The target was dynein light chain.

Target sequence: MAQHALTAVIKLCEMEPEMQGFAIETGIRAAQDKSNEQEIASYIKKTFEEKYQPNWHCIVGRNFGAHVTFEAKNYIYFYIGQMGVLLFKSA

Starting minibinder: SEDEEYFIFIELSVAKEEAEEHGPPHVEGNYVIVGGMKIPINPDGDYDITVEDVKIIEEVEGDPVIYTVEVTLRIKKQ

This is the structural model for those sequences.
């Protein structure tokens, strides 16, 4: 039983299930592979833009607000451990 | 010391015209403004919010031209 494995906790999601799953997978992969949070944000944004087209925005850190304007069905706010991730597409 | 200062990392796409119209990223109250986009930053308690760094790391040709903007915020408890 892994006691220190990265866990994803969804705080708010307005995405179809397949997109939601890809966001979580992408976030976990970024957290495992990248050496700092700026690189994590960049990886998630670029990965989403490759699959779902521009323009996506990504914010990474702790204790920030998630009330942004977004295109319907293109928004997720989740935590990986103590790192918050906000990923959304704007018009 | 340690949990009284932390960073938030923002990666955004901003239309060139919006970036030019609204000026550089800056703090307004509990928001950071980037190219007209308002990013709520409201940590619990009294904190100083500073724009620590701003980089335009990419310019994507198109109509409109899109900048990829990286903003680093430093949040420090007073």
């Amino acid at each position: 039983m892994a006691q220190h494995a990265l866990t994803a906790v969804i705080k708010l999601c307005e995405m179809e299930p397949e997109m939601q799953g890809f966001a979580i997978e992408t976030g976990i992969r970024a957290a495992q592979d990248k050496s700092n949070e700026q690189e994590i944000a960049s990886y998630i944004k670029k990965t989403f833009e490759e699959k779902y087209q521009p323009n996506w925005h990504c914010i990474v850190g702790r204790n920030f607000g998630a009330h942004v304007t977004f295109e319907a069905k293109n928004y997720i706010y989740f935590y990986i451990g103590q790192m918050g991730v906000l990923l959304f597409k704007s018009a | 010391s340690e949990d009284e200062e932390y960073f938030i990392f923002i990666e955004l796409s901003v239309a060139k015209e919006e970036a030019e119209e609204h000026g550089p990223p800056h703090v307004e109250g509990n928001y950071v403004i980037v190219g007209g986009m308002k990013i709520p930053i409201n940590p619990d308690g009294d904190y100083d919010i500073t724009v620590e760094d701003v980089k335009i790391i990419e310019e994507v040709e198109g109509d409109p031209v899109i900048y990829t903007v990286e903003v680093t915020l430093r949040i420090k408890k007073q």

All structures and binding effects described here were computed, not measured, and may be mistaken.

The first mutant carried I39Y, in binder strand 4, where Ile39 lay against the target's Ile59. It came out far behind the starting design in the prediction. No reliable binding pose emerged, perhaps because the larger, polar tyrosine did not fit this hydrophobic contact.

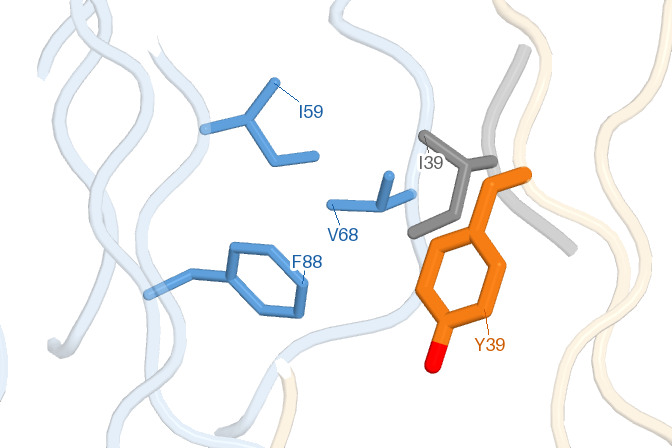
I39Y overlaid on the earlier pose near target Ile59, Val68 and Phe88, with the old side chain gray, the new one orange and target residues blue. In every panel, a dashed line is a polar contact in that particular model; the text counts only contacts that most of the models share.

S13D changed a strand 1 serine that hydrogen-bonded to target Lys45 and Glu49, touched Asn55 and made a backbone hydrogen bond to His57. Predicted affinity was about the same, and the starting design remained the current lead. Asp13 kept the backbone bond, hydrogen-bonded to Asn55 and formed a salt bridge with Lys45, but repulsion from nearby Glu49 may have cancelled the benefit.

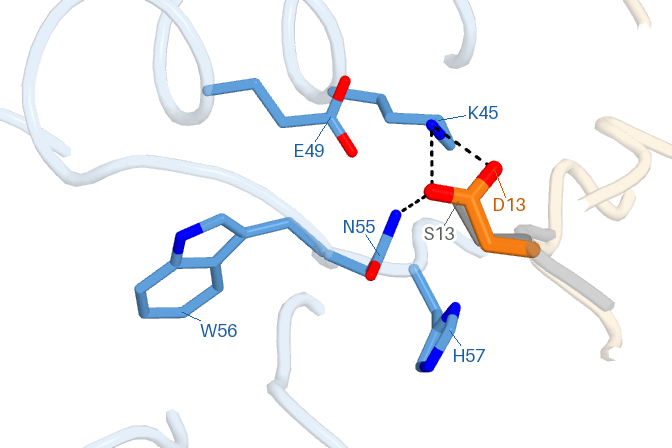
S13D with target Lys45, Glu49, Asn55 and His57.

S13G removed the same serine's side chain, its link to target Lys45 and Glu49. This was predicted to weaken binding greatly, and the binder could not be placed with confidence. Glycine offers no side-chain hydrogen bonds and may also have loosened the strand.

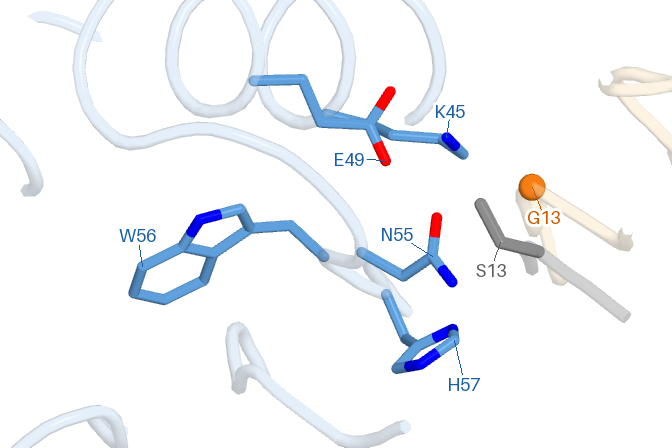
S13G with target Lys45, Glu49, Asn55 and His57.

Y6F and E11Y came together in strand 1. Tyr6 had rested on target Arg62 and Asn63; Glu11 had hydrogen-bonded to Gln38 and Ser42, touched Ala41 and Lys45, and paired its backbone with Cys58. Predicted affinity was lower. Both new rings kept the old neighbors, but Tyr11 lacked the side-chain hydrogen bonds to the target helix. That loss was a plausible cause, although neither replacement was tested alone.

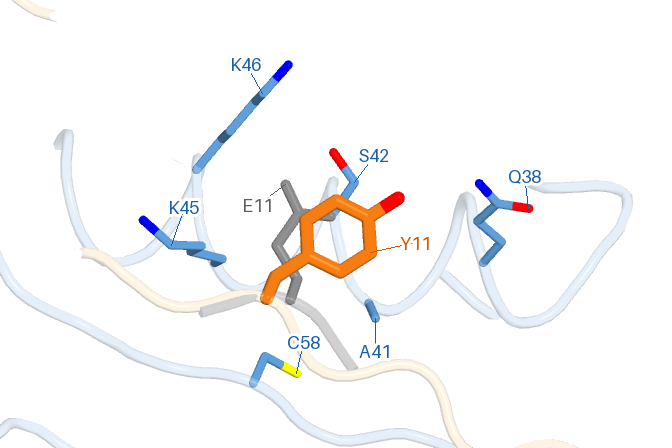
E11Y with target Gln38, Ala41, Ser42, Lys45 and Cys58.

The next mutant combined I10V in strand 1 with T68V in strand 6. Ile10 had leaned on target Ile59, while Thr68 only grazed Lys45. The pair came out far behind in the prediction, with no dependable pose. Shortening Ile10 might have left a hydrophobic gap, but T68V could also have contributed.

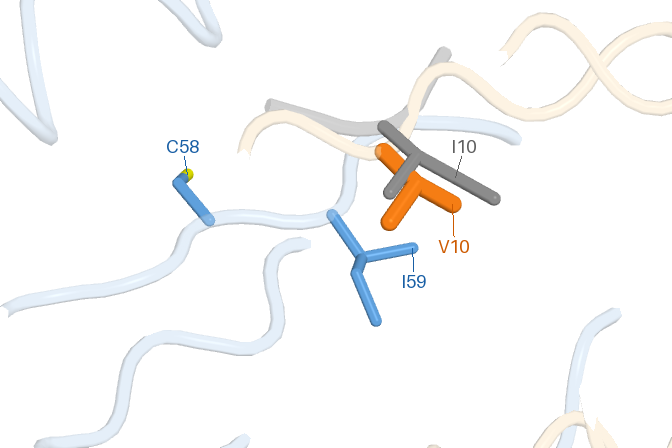
I10V with target Cys58 and Ile59.

D3Y and N42D altered binder loops, where Asp3 brushed target Arg62 and Asn42 brushed Asn63 and Gly65. Together they were predicted to weaken binding sharply. The modelled complex was uncertain, and such faint original contacts did not explain why.

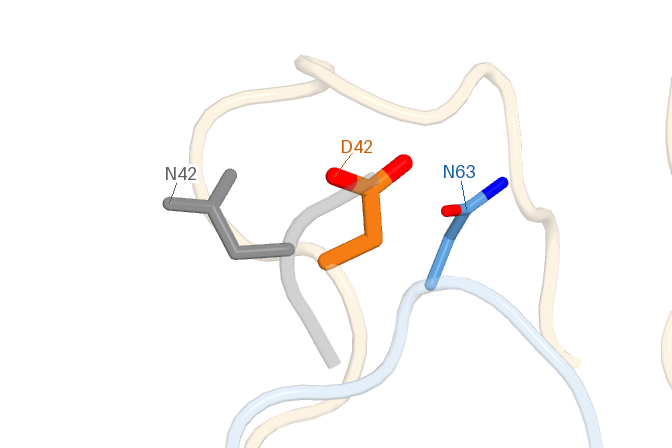
N42D overlaid on the earlier pose near target Asn63.

E58L and E70R replaced glutamates in binder strands 5 and 6. Glu58 had been at the fringe of target Lys46, and Glu70 had contacted Gln38. Predicted affinity was much lower, with no trustworthy pose. Both replacements made the binder more positive, which may have suited the helix bearing target Lys45 and Lys46 poorly.

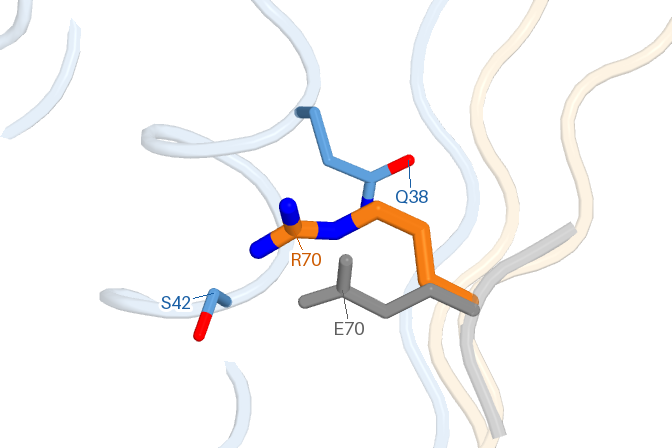
E70R overlaid on the earlier pose near target Gln38 and Ser42.

K38S shortened a strand 4 lysine that scarcely reached target Val68. The mutant fell far behind in the prediction and had no well-defined placement. The contacts gave no explanation; an effect on the binder's own fold was possible.

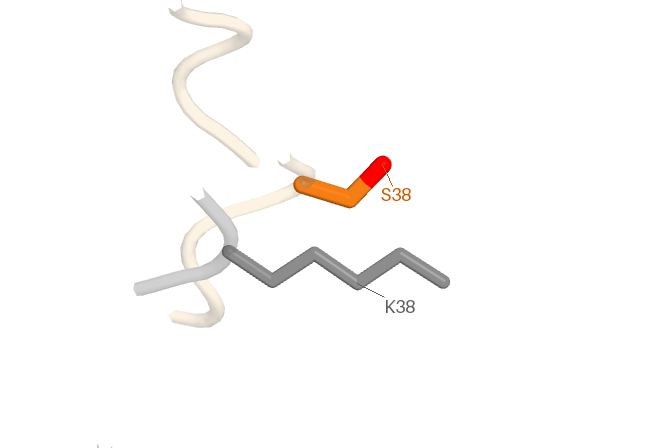
K38S overlaid on the earlier pose, with no target residue close enough to draw.

F9H in strand 1 was paired with T72Y in strand 6. Phe9 had lain against target Glu37 and Gln38 and hydrogen-bonded through its backbone to Val60, whereas Thr72 just skimmed Gln38. Predicted affinity was far lower, and no convincing pose was found. Histidine may have covered the helix less well, or Tyr72 may have crowded it.

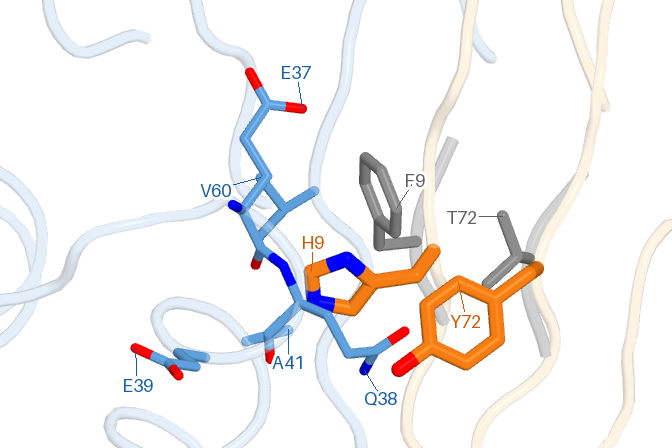
F9H and T72Y overlaid on the earlier pose near target Glu37, Gln38 and Val60.

I8Y enlarged the strand 1 residue that sat against target Phe64. It was predicted to weaken binding substantially. Tyr8 still touched Phe64, reached Gly61 and hydrogen-bonded to the Asn63 backbone. However, binder Met37 lost target Phe88, Ile39 lost Ile59, and Pro40 lost its backbone bond to Gly65, suggesting that the ring had pushed strand 4 and the following loop out of position.

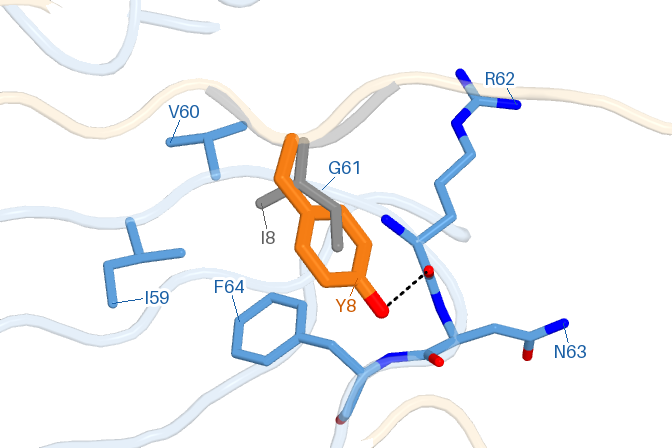
I8Y with target Gly61, Asn63 and Phe64.

P40A and E70Y followed. The binder's loop residue Pro40 had bonded to the target's Gly65 backbone and nestled against Gly65, His67 and Val68; Glu70 had touched Gln38. This mutant came out behind in the prediction. Ala40 contacted only His67, moving its backbone bond there, and Tyr70 made just glancing contact with Gln38, Ser42 and Lys46. Thinner packing at either position could have been responsible.

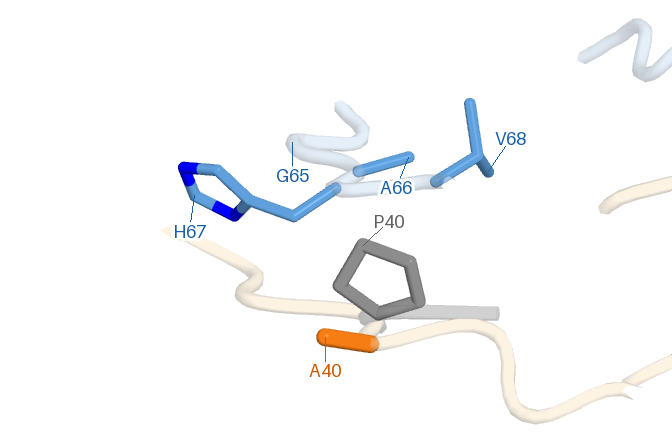
P40A with target Gly65, His67 and Val68.

Y6D replaced the strand 1 tyrosine resting on target Arg62 and Asn63. It was predicted to strengthen binding and became the current lead. Asp6 hydrogen-bonded to Asn63, while binder Pro40 shifted from target Gly65 and His67 toward Phe70. A small acidic side chain probably suited this polar, positively charged loop better than a ring did.

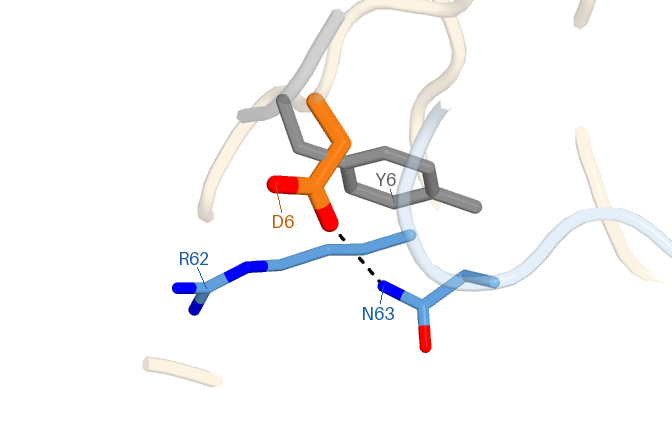
Y6D with target Arg62 and Asn63.

On this new background, L12Q changed the strand 1 leucine lying against target His57. Predicted affinity was much lower than for the current lead, and the pose was unresolved. A polar amide was probably a poor substitute for a hydrophobic surface against the histidine ring.

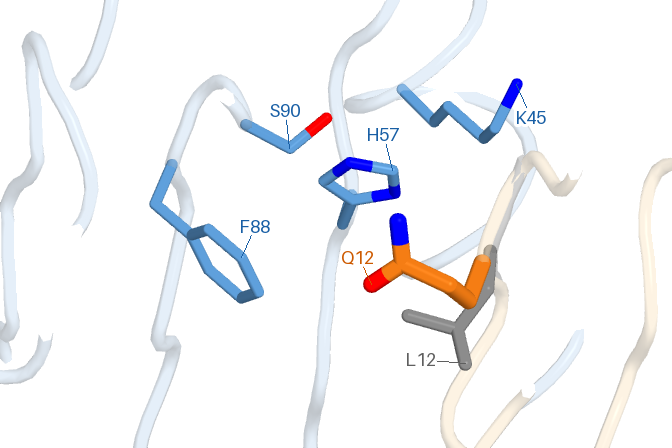
L12Q overlaid on the earlier pose near target His57 and Phe88.

Y47H exchanged a strand 5 tyrosine that contacted target Asn63. The prediction was essentially level, and the replacement was not kept. His47 hardly reached Asn63, suggesting that this contact contributed little.

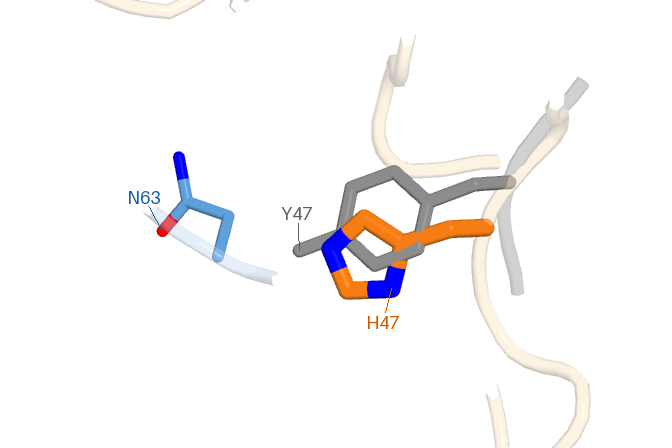
Y47H with target Asn63.

E11D and S13R changed the strand 1 residues that hydrogen-bonded to the target helix, Glu11 through target Gln38 and Ser42, and Ser13 through Lys45 and Glu49. The mutant came out far behind in the prediction, without a credible pose. Aspartate may have been too short to reach, or arginine too bulky and positive beside Lys45.

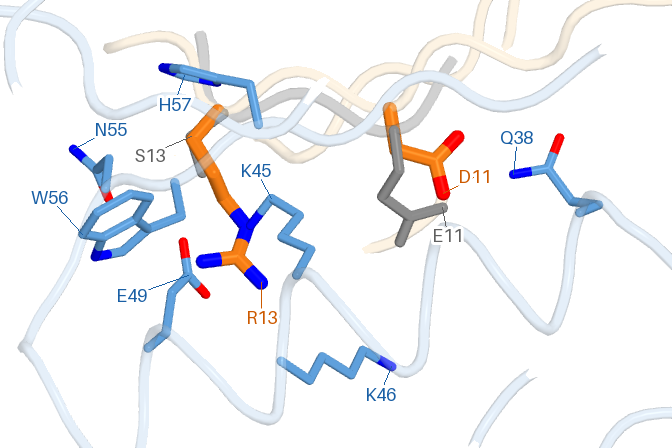
E11D and S13R overlaid on the earlier pose near target Gln38, Lys45 and Glu49.

V71P put proline in strand 6, where Val71 had only marginal contact with target Gln38. It was predicted to weaken binding severely, leaving the binder's position uncertain. Proline lacks a backbone NH and probably disrupted the binder's own sheet.

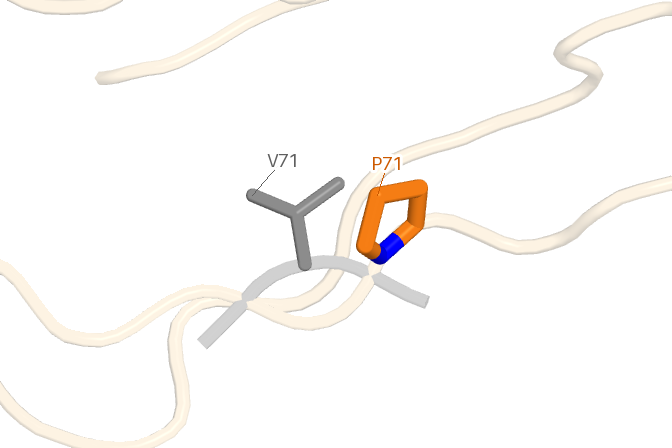
V71P overlaid on the earlier pose, with no target residue close enough to draw.

F9Y and L12F were combined in strand 1, where Phe9 met target Glu37, Gln38 and the Val60 backbone, and Leu12 met His57. Predicted affinity was higher, and this mutant became the current lead. Both new residues kept those partners. Binder Asp6 traded its hydrogen bond to target Asn63 for a salt bridge with Arg62, Ile39 gained Val68, and Pro40 left Phe70 and recovered its backbone bond to Gly65. Phe12 may have covered His57 more fully, and Tyr9 may have suited its polar neighbors, but their contributions could not be separated.

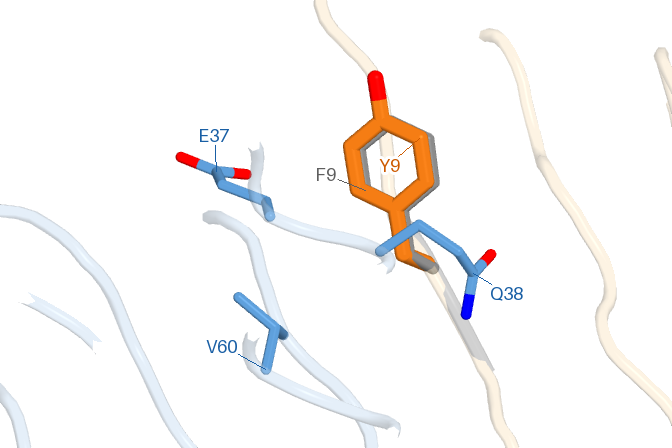
F9Y with target Glu37, Gln38 and Val60.

The best design overall carried Y6D, F9Y and L12F. Its predicted affinity was much higher than that of the starting design, and its interface was modelled with confidence.

Final sequence: SEDEEDFIYIEFSVAKEEAEEHGPPHVEGNYVIVGGMKIPINPDGDYDITVEDVKIIEEVEGDPVIYTVEVTLRIKKQ

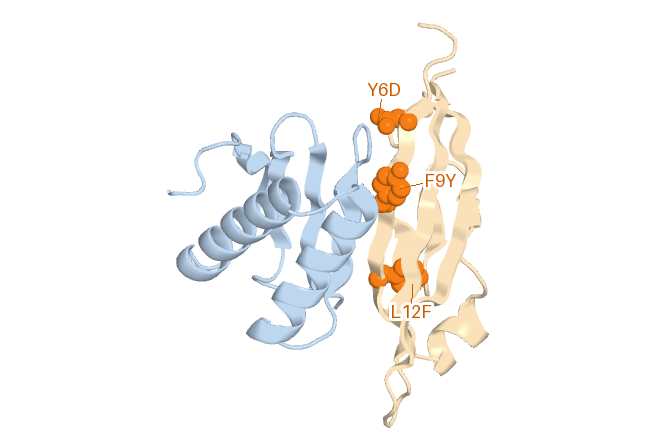
The final complex, with the target pale blue, the binder pale orange and the changed side chains as orange spheres.

Overall, the predictions favored a binder strand that extended the target's sheet, with backbone bonds from binder positions 9, 11 and 13 to target Val60, Cys58 and His57. One face was best kept hydrophobic: Ile8 against target Phe64, Ile10 against Ile59, and leucine or phenylalanine at 12 against His57. Binder Met37, Ile39 and Pro40 continued this packing over target Phe88, Ile59, Val68 and His67. Toward the target helix, the favored binder residues were tyrosine or phenylalanine at 9, glutamate at 11, and serine or aspartate at 13, while aspartate at 6 suited target Arg62 and Asn63.

The predictions argued against tyrosine at binder positions 8 or 39, glutamine at 12, glycine at 13, serine at 38 and proline within strand 6. Less certainly, since the evidence came from paired replacements, they favored keeping Ile10, Glu11, Pro40 and the binder's Glu58 and Glu70, which in the final model formed a salt bridge with target Lys46 and touched Gln38, respectively.